Q: The target is an antibiotic biosynthesis monooxygenase from Alphaproteobacteria, possibly just one domain of it.

Target sequence: MYIAMNRFKVIKGMEAEFEEVWRNRPRNLHEMEGYVSFNLLKGATAEDHTLYSSHTVWQTQENFVAWTKSQQFRDSHKGAGDRKPMFLGHPNFEGFESVEGVG

Starting nanobody: QVQLVESGGGLVQAGGTLKLSCAASGSDSLIIVMAWYRQAPGKQRELVASIYLGYDIYYADSVKGRFTISKDNAENTLYLRMNSLKPEDTAVYYCKASVLQGNLLKDYWGQGTQVTVSS

A model of the two together, with the target as the first chain:
Amino acid sequence: MYIAMNRFKVIKGMEAEFEEVWRNRPRNLHEMEGYVSFNLLKGATAEDHTLYSSHTVWQTQENFVAWTKSQQFRDSHKGAGDRKPMFLGHPNFEGFESVEGVG
Amino acid sequence: QVQLVESGGGLVQAGGTLKLSCAASGSDSLIIVMAWYRQAPGKQRELVASIYLGYDIYYADSVKGRFTISKDNAENTLYLRMNSLKPEDTAVYYCKASVLQGNLLKDYWGQGTQVTVSS
Repeated sequence: MYIAMNRFKVIKGMEAEFEEVWRNRPRNLHEMEGYVSFNLLKGATAEDHTLYSSHTVWQTQENFVAWTKSQQFRDSHKGAGDRKPMFLGHPNFEGFESVEGVG
Repeated sequence: QVQLVESGGGLVQAGGTLKLSCAASGSDSLIIVMAWYRQAPGKQRELVASIYLGYDIYYADSVKGRFTISKDNAENTLYLRMNSLKPEDTAVYYCKASVLQGNLLKDYWGQGTQVTVSS
């Protein structure tokens, strides 16, 4: 399996607004080959941010890459341009392949 | 292998406009980030603007409201439109791409294009 995470440093005080954007966001992931699951994860709160991550599970890395090049991906990211920034910098990508025989 | 070719630099008067292009070629790999950096004489290379996974845009404070980054997915080309140019914007502008090739995350740089803004 392949796990793709986008990590967001959400500005303190904007957590509820950030989560609401994700609740209202259309997601067509179920249409994609190899899709397994999606969750938005809330992490620890630091001095200037609260850590969040999108957490998407795929059968293979190739399934993830195909999704990033798809119309479904573009549609889910429409309107990202002119909103007030809710997080510091840009998201950070982390990709993980499951280790055979561990887990 | 990814190759990055910048173009569009030149000499322009203060208040003018330039559009930089960076054509990416050479691989079916996933581009995680594309960005413009610049380096003025005697200074460290600094991030100007970036696009993360084709949608999340960042600008340095010094260029907000004046510069616009964009990407043409069909041509796989990154652009930087620079309006209201100042002498302080004089630098070599570099294109950078962070690319995922299998399990390898690798950075590629272009050769740079000179931008000179005269007063």

Where is the binding site?

A: It spans helices, strands and a loop. Structures and outcomes here are all in silico predictions, not measurements, and numbering is sequential along each chain.

The nanobody's CDR1 rests against target F64, V65, T68 and F93, and hydrogen-bonds to K69. CDR2 stretches from N6 and the loop around P91 to helical F73 and H77. CDR3 meets Q61 and F93.

Q: Trial 1 changes the binder's L to I at position 30 and Y to Q at position 55. L30 lies against target F64, V65 and T68, and Y55 against F73 and H77. What happens?

A: Predicted affinity decreases, and the variant cannot be placed reliably. Glutamine may be a poor substitute for ring packing, but either mutation could be responsible.

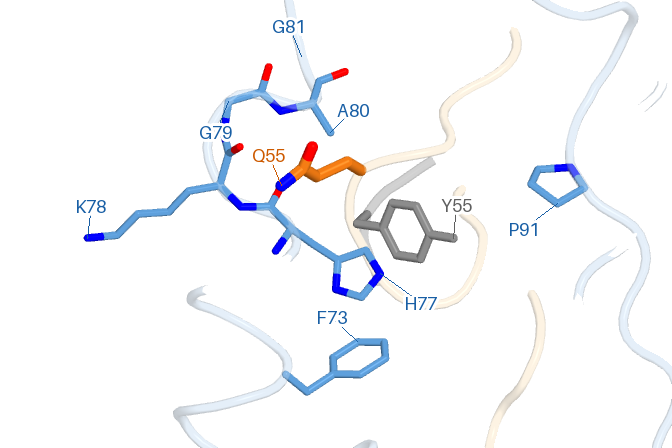
Y to Q at position 55, overlaid on the earlier pose near F73 and H77, with the old side chain gray, the new orange and target residues blue. Throughout, dashed lines are the polar contacts of just the one model drawn; the description keeps to bonds found in a majority of the models.

Q: Trial 2 makes only Y to H at position 55, against that same F73 and H77.

A: This is expected to be a weaker binder. Its pose is uncertain, though a smaller, more polar ring plausibly covers those target rings less well.

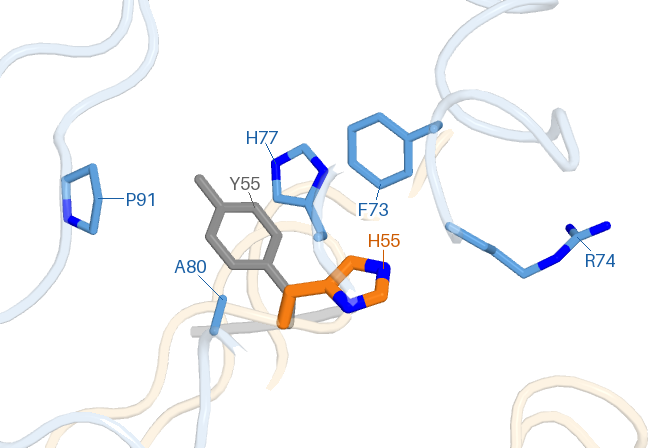
Y to H at position 55, near target F73 and H77.

Q: Trial 3 is Y to W at position 52. This CDR2 tyrosine hydrogen-bonds to target N6 and the F93 backbone, and packs along P91 to F93.

A: The modelled interface deteriorates. No dependable pose emerges; tryptophan is bulkier and has no hydroxyl, so it may not fit the same way.

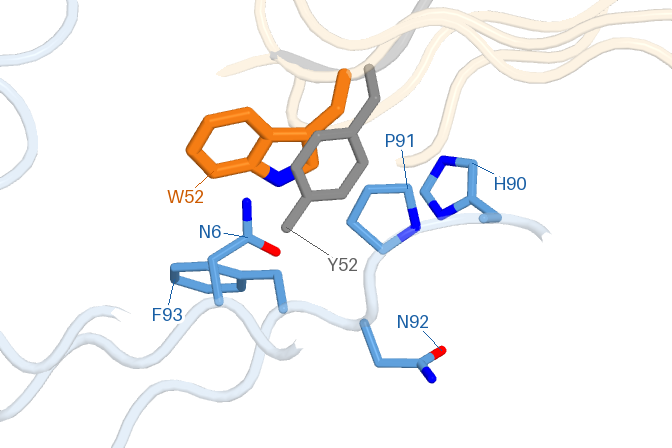
Y to W at position 52, near target N6 and F93.

Q: Trial 4 is L to M at position 53, where the CDR2 leucine only grazes target N6 and F73.

A: Predicted affinity increases greatly, and this becomes the template, the design that new mutations build on. M53 packs against T68 and F73, probably because its flexible, unbranched chain reaches the helical surface better. Binder S50 and D56 gain hydrogen bonds to target H90, while D28 loses its bond to K69.

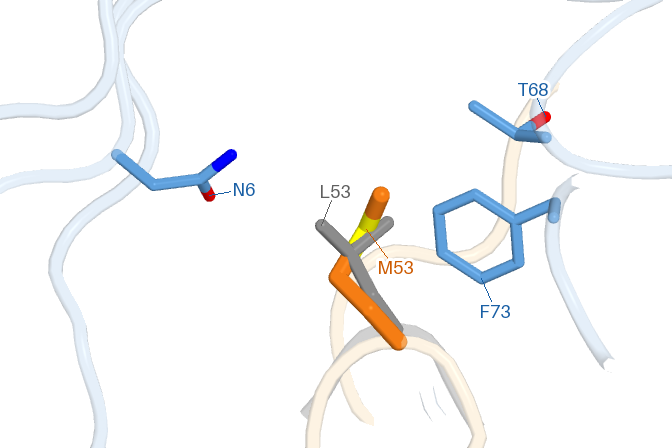
L to M at position 53, near target T68 and F73.

Q: Trial 5 pairs Y to H at position 52 with N to Q at position 103. Y52 has its N6 and F93 bonds and touches H90 and P91. N103, in CDR3, brushes target Q61 and E97.

A: The pair is predicted to destabilize the complex severely. H52 keeps the N6 bond but swaps the F93 backbone for that of P91, and Q103 bonds to E97. The pose shifts and the H90 bonds disappear. Histidine's shorter reach may be the cause, though this trial cannot separate the mutations.

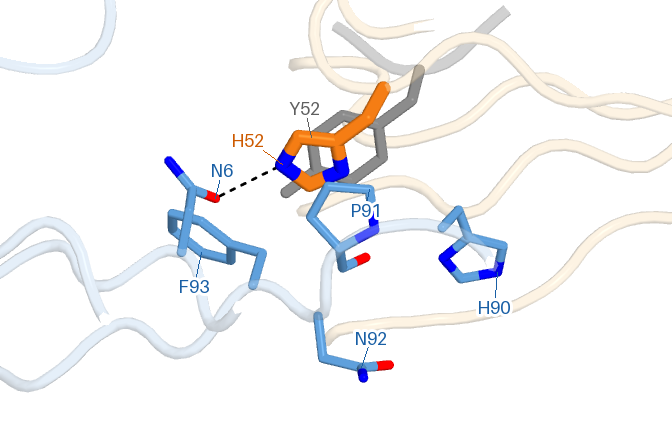
Y to H at position 52, near target N6, P91 and F93.

Q: What about trial 6, M to Y at position 53, the residue against target T68 and F73?

A: A much weaker binder is expected. Y53 bonds to N6 and still touches F73, but leaves T68, and the nanobody moves. This spot seems to suit a pliable chain better than branched leucine or a rigid ring.

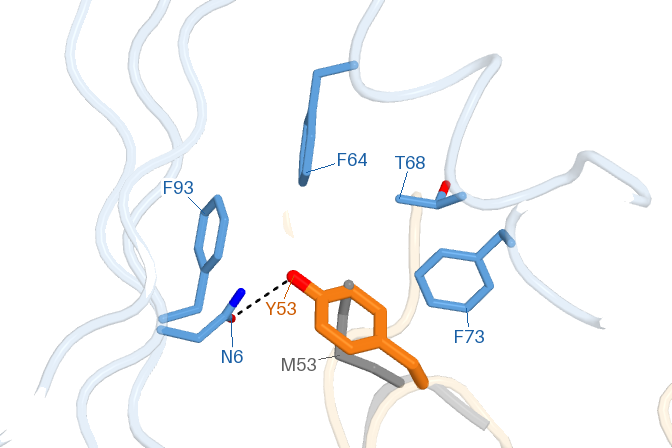
M to Y at position 53, near target N6, T68 and F73.

Q: Trial 7 is Y to I at position 52, the tyrosine linking target N6 and F93.

A: Predicted affinity decreases sharply. The pose is too uncertain to read, but isoleucine's side chain cannot form either hydrogen bond.

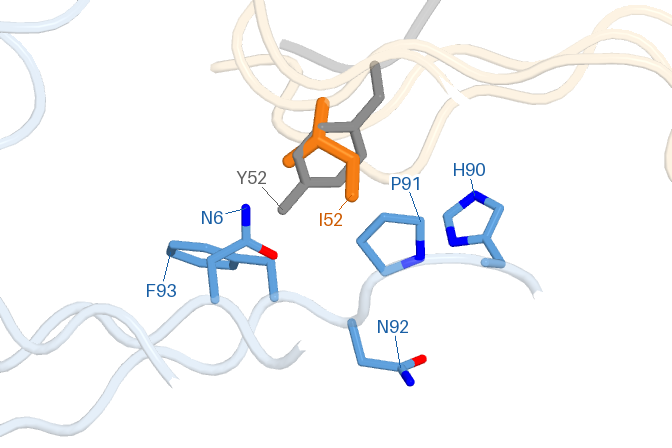
Y to I at position 52, near target N6 and F93.

Q: Trial 8 combines Y to F at position 55 and D to T at position 56. Y55 touches target F73, H77 and A80. D56 touches F87, H90 and P91, with a hydrogen bond to H90.

A: The modelled interface deteriorates. F55 stays on F73 and H77, exchanging A80 for R74. T56 retains F87 and P91, but neither it nor S50 bonds to H90. Losing the hydroxyl, the negative charge or both could matter.

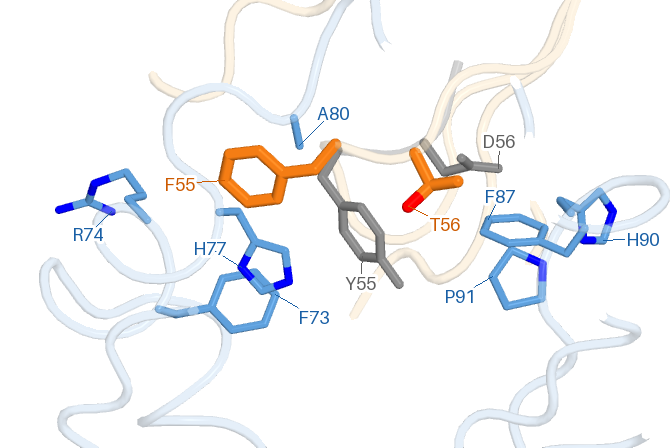
Y to F at position 55 and D to T at position 56, near target F73, H77 and H90.

Q: Trial 9 makes Y to H at position 52 alone, again replacing the link between target N6 and F93.

A: It is predicted to destabilize the complex greatly, so this mutation could account for trial 5 by itself. H52 bonds to N6 but not the F93 backbone, and the shifted pose takes M53 off T68. Holding N6 alone appears insufficient.

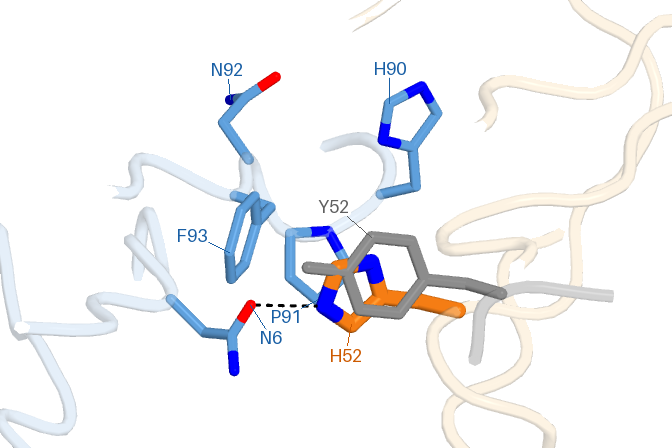
Y to H at position 52, near target N6, P91 and F93.

Q: Trial 10 has Y to F at position 52 and G to I at position 102. Y52 bonds to target N6 and F93, and the G102 backbone in CDR3 bonds to Q61.

A: Expect a weaker binder. F52 packs against N6, P91 and F93 without hydrogen bonds. I102 only skims Q61 and E62, and binder Q101 takes over the Q61 bond. The missing hydroxyl or the loss of glycine's flexibility could explain it.

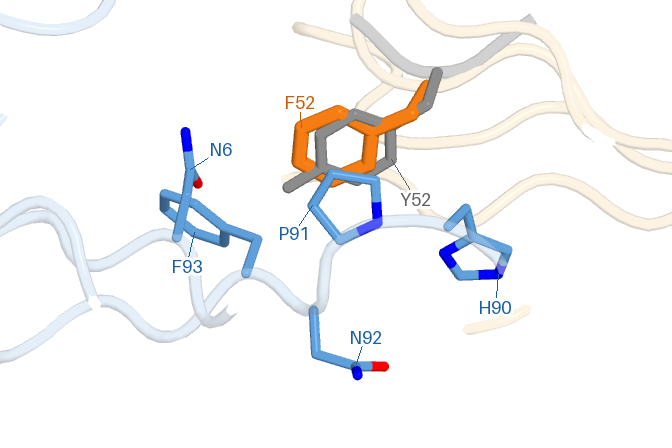
Y to F at position 52, near target N6, P91 and F93.

Q: Trial 11 changes CDR3, with S to Q at position 98 and N to L at position 103. S98 has no consistent target contact, and N103 lightly touches Q61 and E97.

A: The modelled interface improves, and both mutations join the template. L103 packs against E97, perhaps along its nonpolar carbons. Q98 makes no lasting contact, though an indirect contribution is possible. Binder Y52 adds packing with N6 and N92, and Y58 with G89. The S50 and D56 bonds to H90 vanish, so they seem dispensable.

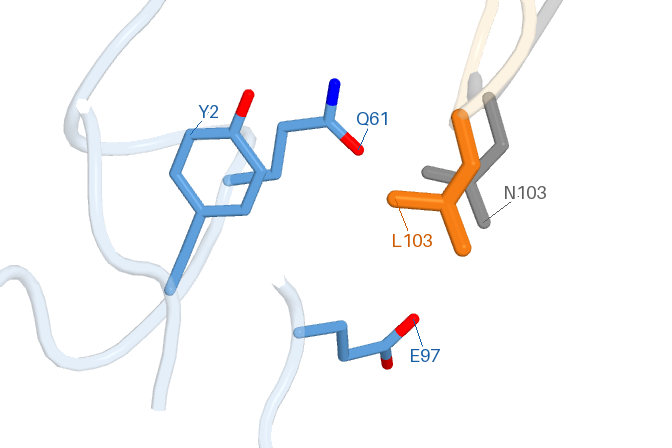
N to L at position 103, near target Q61 and E97.

Q: Trial 12 is V to Q at position 33 with Y to S at position 52. V33, in CDR1, rests on target H90, while Y52 joins N6 to F93.

A: Predicted affinity decreases. Q33 hydrogen-bonds to H90 and the P91 backbone, but S52 loses steady contact, and binder Y55 leaves F73. Serine's hydroxyl probably falls short of tyrosine's partners, though neither mutation is isolated.

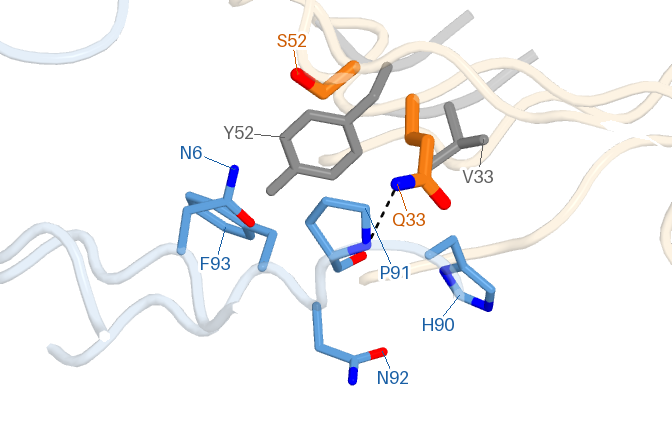
Y to S at position 52 and V to Q at position 33, near target N6, H90 and P91.

Q: Trial 13 takes Y to M at position 52 and D to R at position 56. Y52 bonds to target N6 and F93, and D56 lies against F87 and P91.

A: The modelled interface deteriorates badly. M52 touches P91 and F93 without hydrogen bonds. R56 packs against F8 and P91 but approaches target R25, also positive. Lost bonds and charge repulsion may both contribute.

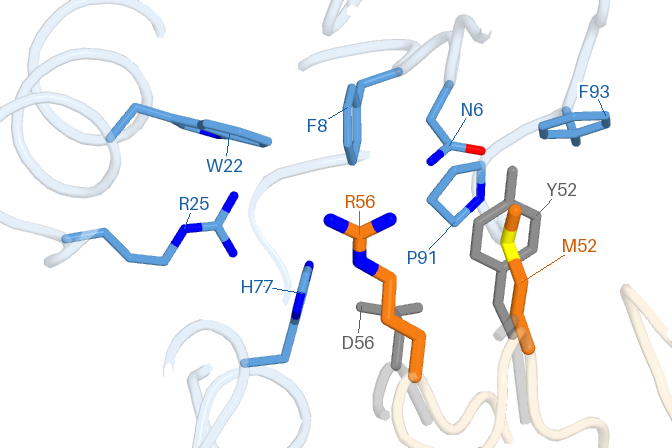
Y to M at position 52 and D to R at position 56, near target N6, R25 and P91.

Q: Trial 14 is L to Y at position 103, the leucine against target E97.

A: This is predicted to destabilize the complex. Y103 touches Q61 and E97 and even hydrogen-bonds to E97, so the contacts do not explain the loss.

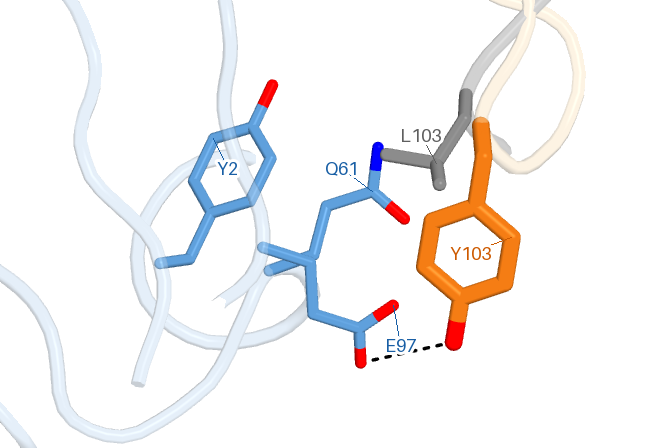
L to Y at position 103, near target Q61 and E97.

Q: Trial 15 is M to L at position 34, a CDR1 residue with no regular target contact.

A: It is expected to be a stronger binder and becomes the template. L34 also stays off the target, so contacts offer no explanation. This position usually points into a nanobody's core, where leucine might help support the loops.

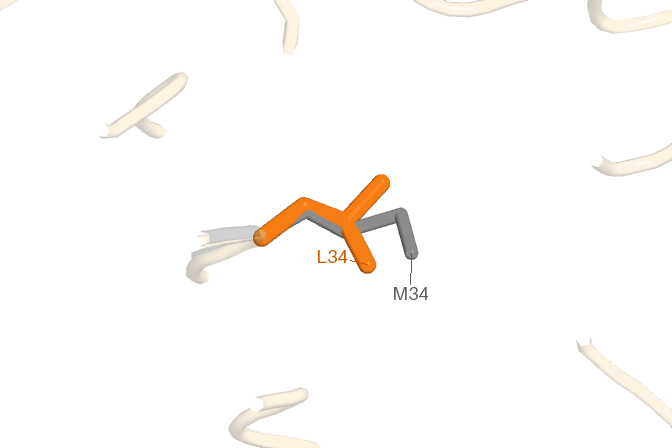
M to L at position 34, with no target residue close enough to draw.

Q: Trial 16 is L to Y at position 105, where the CDR3 leucine lies against target F93.

A: Predicted affinity decreases steeply. Y105 keeps F93 and adds a hydrogen bond to the G95 backbone. The contacts leave the drop unexplained, though the larger ring may fit awkwardly.

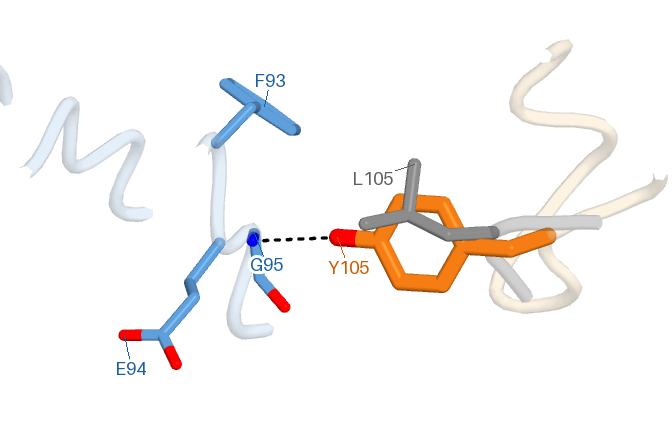
L to Y at position 105, near target F93 and G95.

Q: Which design is best overall?

A: The template from trial 15, expected to be a much stronger binder than the start, with a confidently modelled interface. It carries L to M at position 53, S to Q at position 98, N to L at position 103 and M to L at position 34.

Its sequence: QVQLVESGGGLVQAGGTLKLSCAASGSDSLIIVLAWYRQAPGKQRELVASIYMGYDIYYADSVKGRFTISKDNAENTLYLRMNSLKPEDTAVYYCKAQVLQGLLLKDYWGQGTQVTVSS

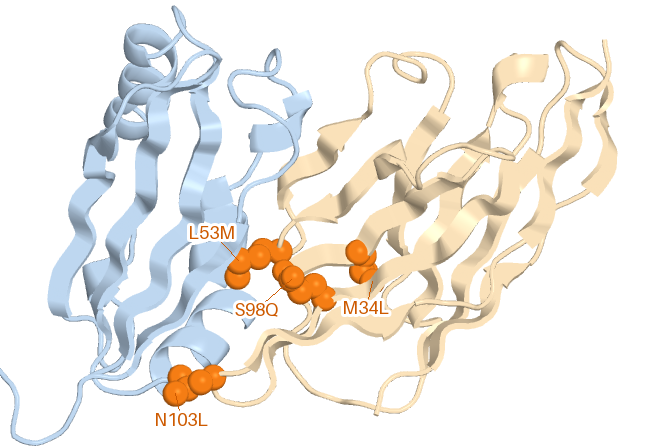
The whole final complex, target pale blue and binder pale orange, with side chains that differ from the start as orange spheres.

Q: What does this target want from a binder?

A: The predictions favor tyrosine at binder position 52, long enough to hydrogen-bond to both target N6 and the F93 backbone. They favor flexible methionine at 53 against T68 and F73, and tyrosine at 55 against F73 and H77. Aliphatic side chains supply further packing: L30 on F64 and T68, L103 on E97, and I32, L100 and L105 around F93. The best design also keeps D56 by F87, the G102 backbone bond to Q61, and L34 away from the interface.

They disfavor every replacement tried at 52, histidine at 55, and possibly a positive charge at 56 near target R25. Tyrosine at 53, 103 or 105 is also one to avoid: each makes a new hydrogen bond, yet predicted affinity decreases.